# Residue replacements in a minibinder against an IS200-like transposase

The target was the transposase IS200-like domain-containing protein from Clostridiaceae.

Target sequence: MPRIARQKTNDAIFHVMARSISEVDLFKDNQDKACYLDLVKKYQKTYEFRVYGYCLMDNHLHLIIDANGADISRIMHSINFSYAQYFNHRHKRHGHLF

Starting binder sequence: NRAERIAKIIIEAAEEMLKDAKEEIKKGGRKPEIGARIPSNEEQIVEFAKKFLEKIKKEVEEQ

Computed backbone of the complex, before any changes:
Amino acid sequence: MPRIARQKTNDAIFHVMARSISEVDLFKDNQDKACYLDLVKKYQKTYEFRVYGYCLMDNHLHLIIDANGADISRIMHSINFSYAQYFNHRHKRHGHLF
Amino acid sequence: NRAERIAKIIIEAAEEMLKDAKEEIKKGGRKPEIGARIPSNEEQIVEFAKKFLEKIKKEVEEQ
């Protein structure tokens, strides 16, 4: 489950940060970053949230999200769980990524 | 006003992103991937949060 480091609840806008376990890189190349952003787009169709901005770093990321009435924890779990499955498969890794 | 409140949230987040990115790069990390989405309505949410804090200070203080 992603750790939500900061929340702004006014009008349901959230600044979310997620970090990998044990300083593992979340993104080893541009394909990994593109996959993460594609998953964000996929779940926008499910939850109808909006993303104002993002910052993808080696072992953590930031998103600024308008949850639009959806549960921010559920949104982030969906994205990050799916990404971890992709990441582990692609990079032949096991275990929690986040 | 609502737009100003949202803009403040975005600017504060952008400043945190900048701080984190500087620390990451200082430790030998790669430059972050930074992107923005223009709000479709609400007219430019305070010049989209001051151009998403000058596109995170020109993609982390240089170039």

All structures and outcomes described here were predicted by computation, and none was measured in an experiment.

Round 1. In simulations of the complex, the R5A/I6V/R30V/F48Y variant was predicted to bind less favorably than its parent, the starting design, and was dropped. Ala5, in the first helix, lost the salt bridge to target Asp11. In the following loop, Val30 lost those to target Asp25 and Asp58, along with a hydrogen bond to the target's Phe27 backbone. Val6 no longer reached target Tyr52, and Tyr48 traded packing on that residue for a hydrogen bond to its backbone. Leaving three carboxylates without their arginines was a plausible cost.

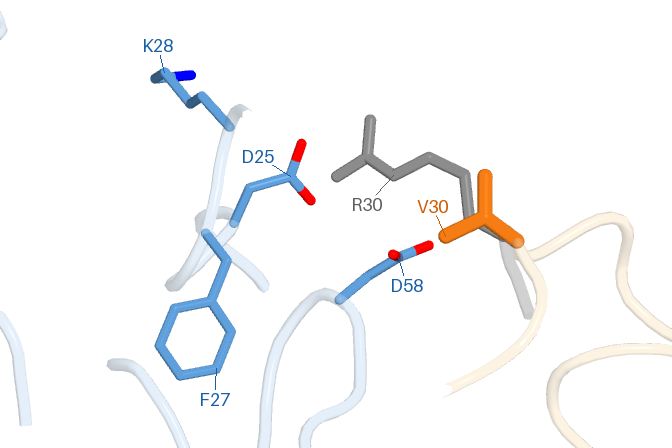
R30V is shown with the old side chain in gray, the new one in orange, and target Asp25, Phe27, Lys28 and Asp58 in blue. Dashes in these pictures mark polar contacts in a single prediction; a bond that most other predictions lack is treated as absent in the text.

Round 2. The predicted change in binding for E16D/E24M/A36R/F52Y was a decrease, so the parent stayed. Asp16 still lay against target His15, Met24 packed on target Met57 and Asp58, and Arg36 remained peripheral. The clearest loss was in the second helix, where binder Tyr52 gave up the phenylalanine's contacts with target Gly53 and Ile64, perhaps because a hydroxyl suited that nonpolar spot poorly.

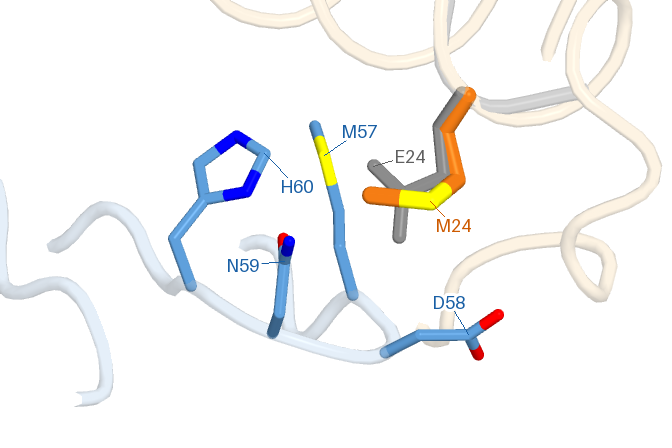
E24M is shown beside target Met57, Asp58, Asn59 and His60.

Round 3. As far as predicted binding went, E24Q/E33V/E62S was beneficial, and the variant became the parent. Glu24, in the first helix, had held a negative charge near target Asp58. Neutral Gln24 hydrogen-bonded to that residue's side chain and backbone, probably turning repulsion into attraction. On the binder's strand, Val33 kept the backbone pairing with target Leu56, while position 62 stayed off the interface.

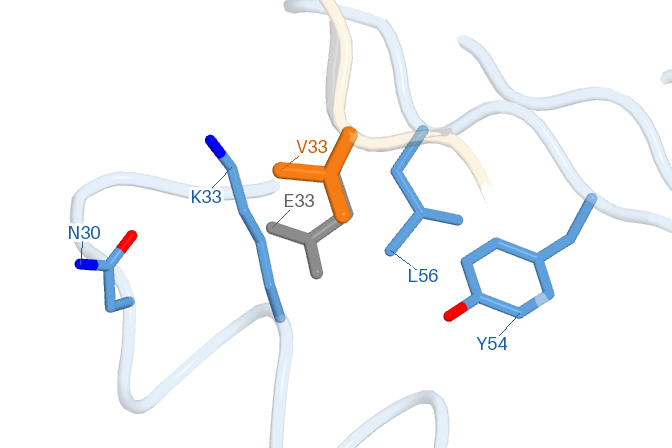
E33V is shown with target Asn30, Lys33, Tyr54 and Leu56.

Round 4. The I10F/E16Q/D20W variant was predicted to bind far worse and was discarded. Asp20 had hydrogen-bonded to target His60 and His62; tryptophan packed in the same area but made neither bond. Phe10 only grazed target Tyr52 and Ile64, and Gln16 lost the hydrogen bond to target His15. Two bulky rings may have kept the first helix from seating closely.

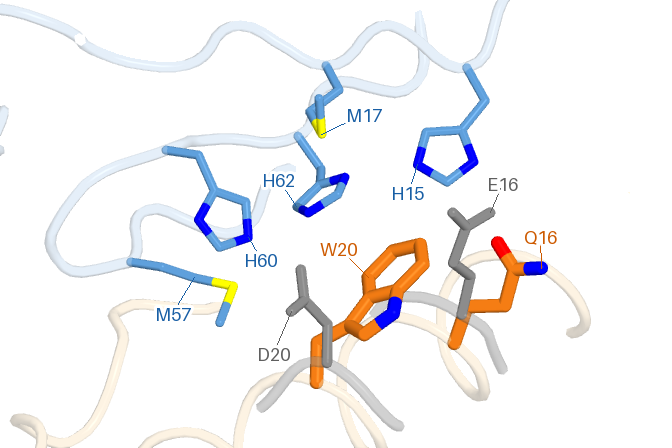
D20W and E16Q are shown among target His15, Met17, Met57, His60 and His62.

Round 5. With R5Y/Q24H/F52L, the binder's modelled grip was weaker, and the parent was retained. Tyr5 exchanged the salt bridge to target Asp11 for a hydrogen bond to neighbouring Asn10. His24 bonded to the side chain of target Asp58 but no longer to its backbone, and Leu52 lost hold of target Gly53 and Ile64. Several modest losses may have added up.

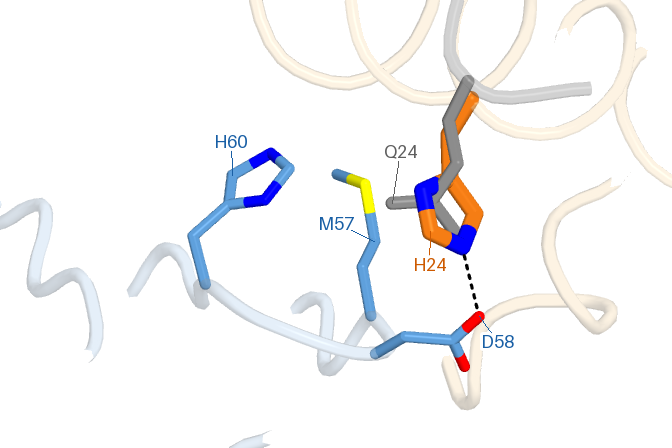
Q24H is shown near target Met57, Asp58 and His60.

Round 6. Carrying E16K/R37S, the binder was predicted to bind better than the parent, and both replacements were kept. Lys16 lost the hydrogen bond to target His15 but laid its long side chain against target His15 and Met17. Just beyond the strand, Ser37 made a backbone hydrogen bond with target Tyr52, which the parent's Arg37 had only brushed. Either broader packing or longer backbone pairing could have helped.

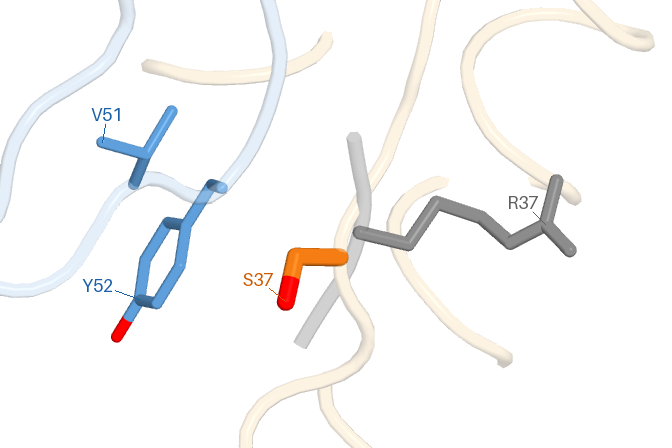
R37S is shown next to target Val51 and Tyr52.

Round 7. In simulations, the F48N variant was predicted to bind more favorably than the parent and took its place. Phe48, in the second helix, had rested on target Tyr52, whereas Asn48 made no lasting target contact. Binder Asp20 regained packing on target Met57, but binder Ile45 and Phe52 lost some of theirs. The gain belonged to this replacement, although the contacts did not explain it.

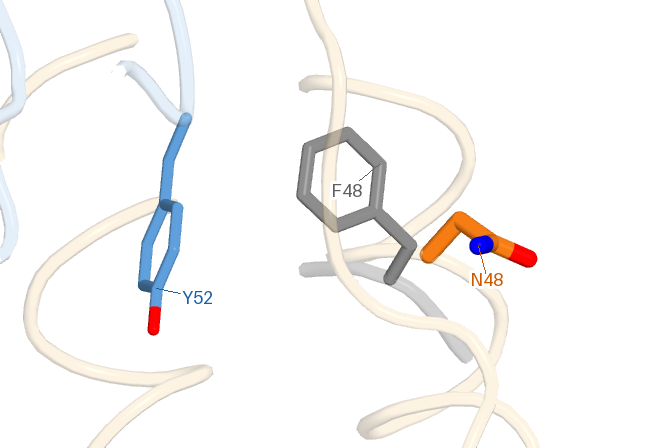
F48N is shown with target Tyr52.

Round 8. For A36V/I56T, the computed change in binding was a large decrease, and the pair was rejected. Strand position 36 skimmed the target before and after, and position 56 made no steady contact. Packing on target Tyr52 passed from binder Ile38 to Ile45, which hardly accounted for the drop. Polar threonine may have disturbed the binder's own core.

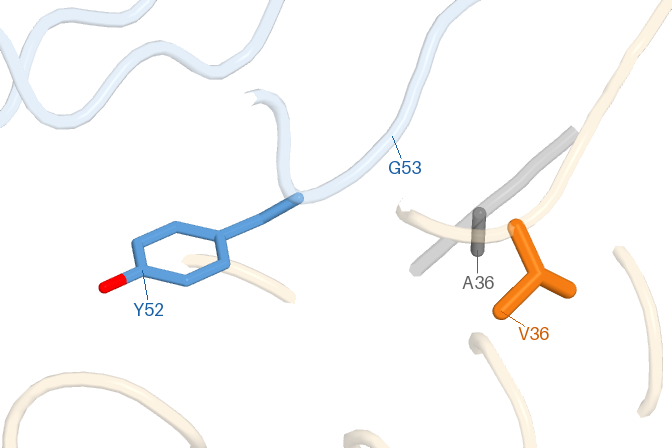
A36V is shown beside target Tyr52 and Gly53.

Round 9. For predicted binding, I6Q/I10W/G35M/I38M was strongly detrimental, and the parent stood. Gln6 touched target Ile13 instead of Tyr52, and Met38 lost the isoleucine's contact with that tyrosine. Trp10 retained the packing on target Tyr52 and Ile64, while Met35 kept its backbone bond to target Tyr54 and added side-chain contact. Lost packing and added bulk were both possible causes.

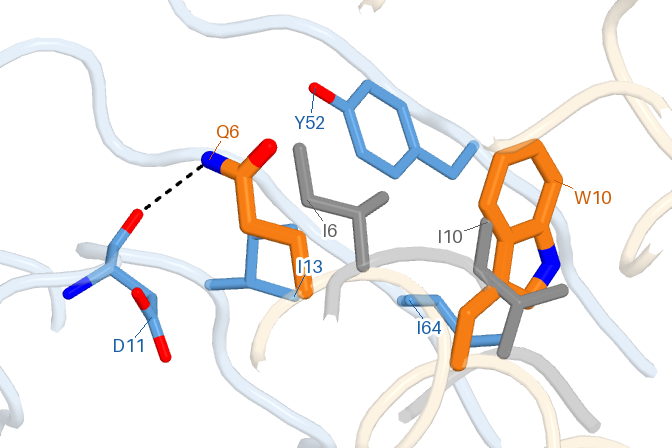
I10W and I6Q are shown with target Asp11, Ile13, Tyr52 and Ile64.

Round 10. The A36V/S40E/V46P/K58R variant was predicted to bind better and became the parent. None of the new side chains engaged the target firmly, so the effect appeared indirect. Binder Glu42 now packed against target Tyr52 and hydrogen-bonded to it as binder Ile6 and Ile10 withdrew from that ring, and Lys16 reached target His62. Proline, which restricts the backbone, may have reshaped the loop. The presence of A36V here also pointed to I56T as the likelier liability in round 8.

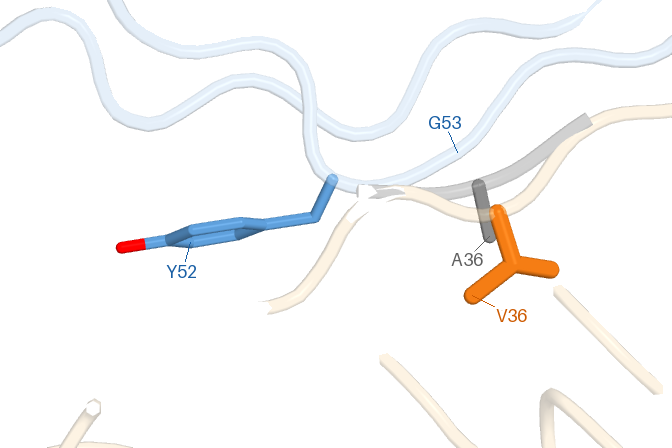
A36V is shown against target Tyr52 and Gly53.

Round 11. With R5V, the binder was predicted to grip the target about as well as before, and the replacement was not adopted. In this parent Arg5 had only a marginal contact with target Asp11, its original salt-bridge partner, so there was apparently little for valine to lose.

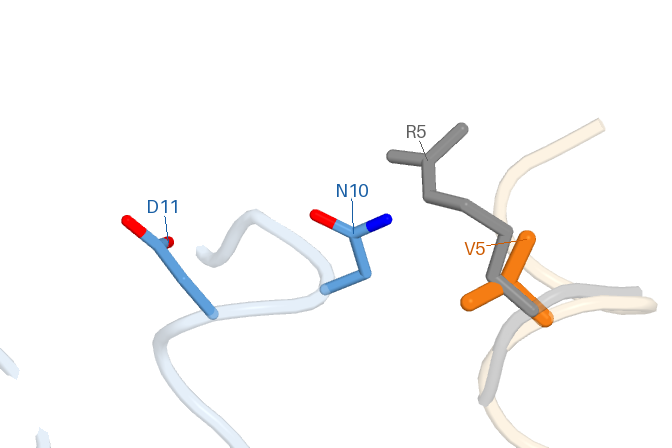
R5V is shown near target Asn10 and Asp11.

Round 12. Carrying Q44N/L53S, the binder was expected to bind worse than the parent, which was kept. The loop's Gln44 had touched target Ile13 and hydrogen-bonded to target Tyr52 and Asp66; the shorter asparagine did neither. In the second helix, small, polar Ser53 lost the leucine's hydrophobic contact with target Ile64. Binder Glu42 also released target Tyr52, and the costs could not be separated.

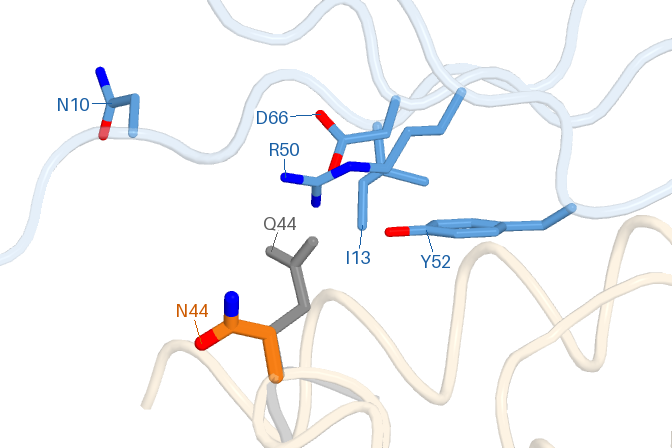
Q44N is shown among target Asn10, Ile13, Arg50, Tyr52 and Asp66.

Round 13. In simulations, the S37A/I38P variant was predicted to bind less favorably than the parent and was set aside. Ala37 touched target Val51 but lost the backbone bond to target Tyr52, and Pro38 lacked the isoleucine's packing on that residue. Because alanine can make the same backbone bonds as serine, the adjacent proline may have bent the loop out of alignment.

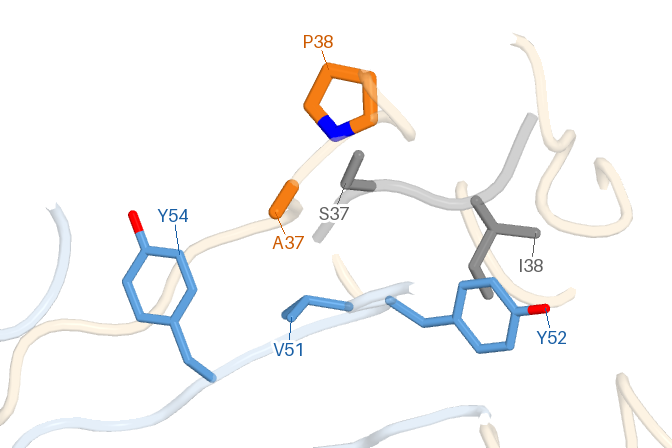
S37A and I38P are shown with target Val51, Tyr52 and Tyr54.

Round 14. The predicted effect of A21V/V33Y on binding was a decrease, and neither replacement went forward. Val21 packed more fully on target Met57. Tyr33 preserved the strand's backbone bond but moved its side-chain contact from target Lys33 to Tyr54 and Leu56. Binder Met17 meanwhile lost target Tyr54, and binder Ile38 lost target Tyr52, suggesting that the new packing came at the expense of the old.

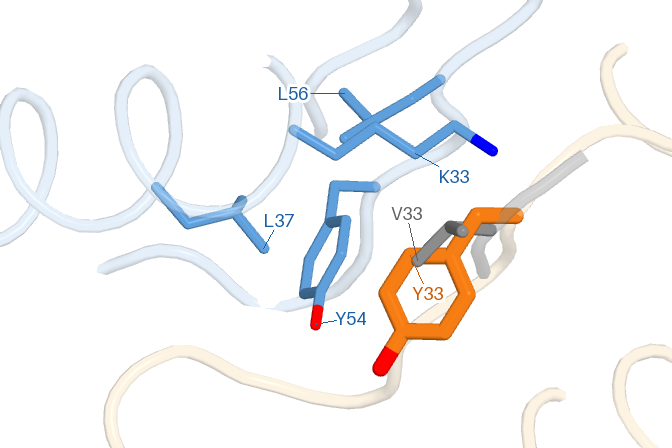
V33Y is shown beside target Lys33, Leu37, Tyr54 and Leu56.

Round 15. As far as computed binding went, Q44I was neutral, and the parent kept its glutamine. Isoleucine gave up the hydrogen bonds to target Tyr52 and Asp66, while binder Ile10 regained target Ile64. Those bonds were apparently worth little or readily offset, which cast some suspicion on L53S in round 12.

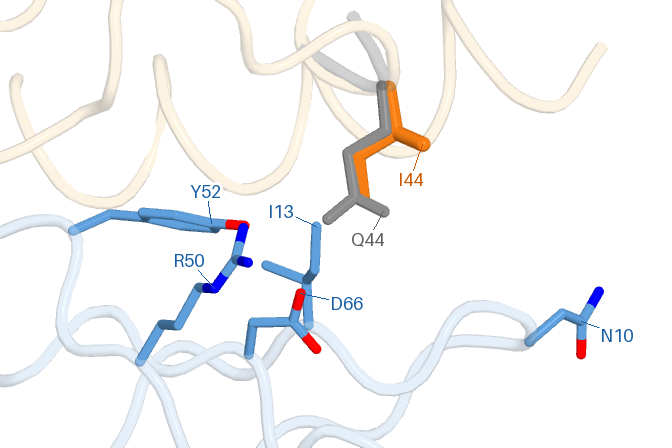
Q44I is shown with target Asn10, Ile13, Arg50, Tyr52 and Asp66.

Round 16. The K31E/I38M/Q44M/L53F variant was predicted to bind far worse and was discarded. Met38 left target Tyr52 for target Leu37, Val40, Lys41, Val51 and Tyr54. Glu31 gained a backbone bond to target Lys33, Met44 lay against target Arg50 and Tyr52, and Phe53 added target Gly53. However, binder positions 37, 42 and 44 all lost their hydrogen bonds to target Tyr52, and binder Arg2, though paired with target Asp66, approached the target's like-charged Arg50. The new contacts seemingly could not repay the loop's rearrangement.

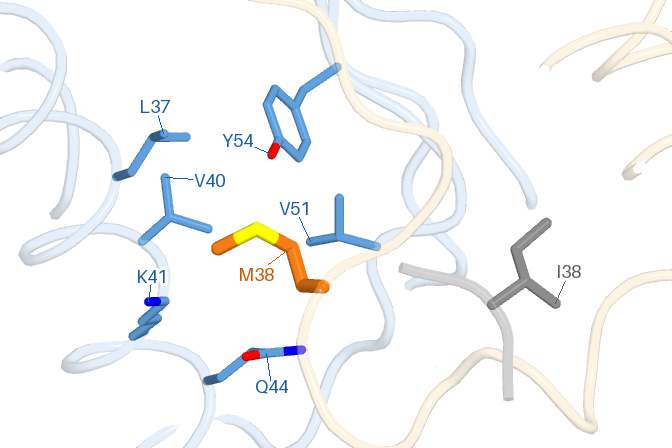
I38M is shown, with the old binder laid onto the new pose, among target Leu37, Val40, Lys41, Gln44, Val51 and Tyr54.

Round 17. With R2E/R5E/G35L/S37D, the binder's predicted grip was about the same, and the parent remained. Glu2 lost the salt bridge to target Asp11, and Glu5 made no lasting contact. Leu35 and Asp37 preserved the backbone bonds to target Tyr54 and Tyr52, respectively. The leucine also packed on target Tyr54, possibly offsetting the lost charge pair.

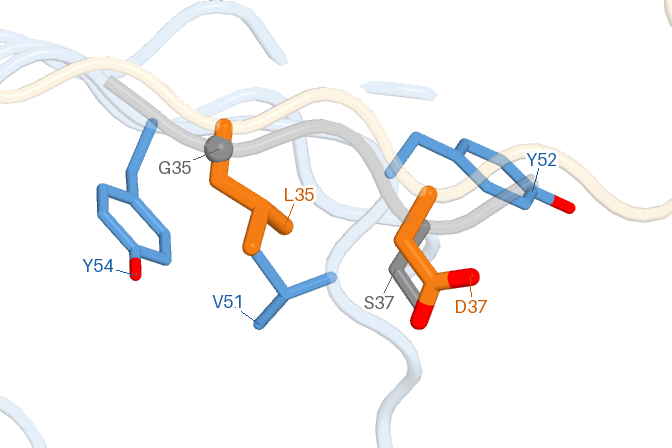
G35L and S37D are shown beside target Val51, Tyr52 and Tyr54.

The best design came from round 10. It carried E16K/E24Q/E33V/A36V/R37S/S40E/V46P/F48N/K58R/E62S and was predicted to bind far better than the starting design, with a confidently modelled interface.

Final binder sequence: NRAERIAKIIIEAAEKMLKDAKEQIKKGGRKPVIGVSIPENEEQIPENAKKFLEKIKREVESQ

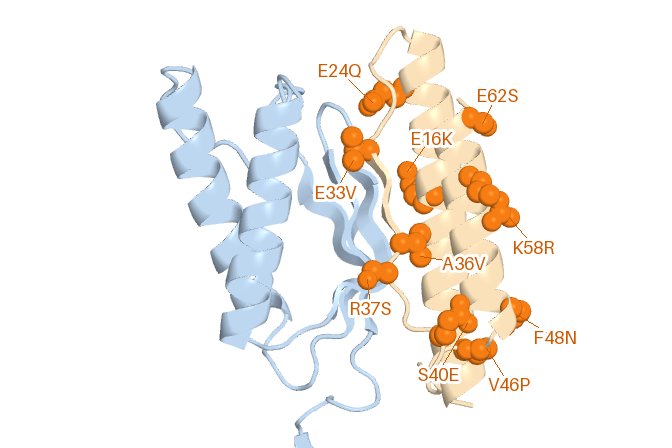
The whole final complex is shown with the target in pale blue, the binder in pale orange and the side chains that differ from the start as orange spheres.

The predictions favored a first helix that presented nonpolar side chains at positions 6, 9, 13 and 17 to the target surface around Ile13, His15, Cys55 and Ile64. Beside these, they favored matched polar groups: Asp20 for target His60 and His62, a neutral amide at 24 for target Asp58, and Arg30 for target Asp25 and Asp58. Binder positions 33, 35 and 37 paired through their backbones with target Leu56, Tyr54 and Tyr52, and the latter two allowed some variety of side chain. Binder Ile38, Pro39 and Glu42 gathered around target Tyr52, and Leu53 covered target Ile64.

Single replacements favored asparagine over phenylalanine at binder position 48 and tolerated valine at 5 and isoleucine at 44. The other preferences were inferred from contacts and grouped replacements, and were less certain. On that evidence, the predictions favored avoiding large rings at binder positions 10, 20 and 33, a negative charge at 24, small polar residues at 53 and 56, and the loss of Arg30, Ile38 or Phe52.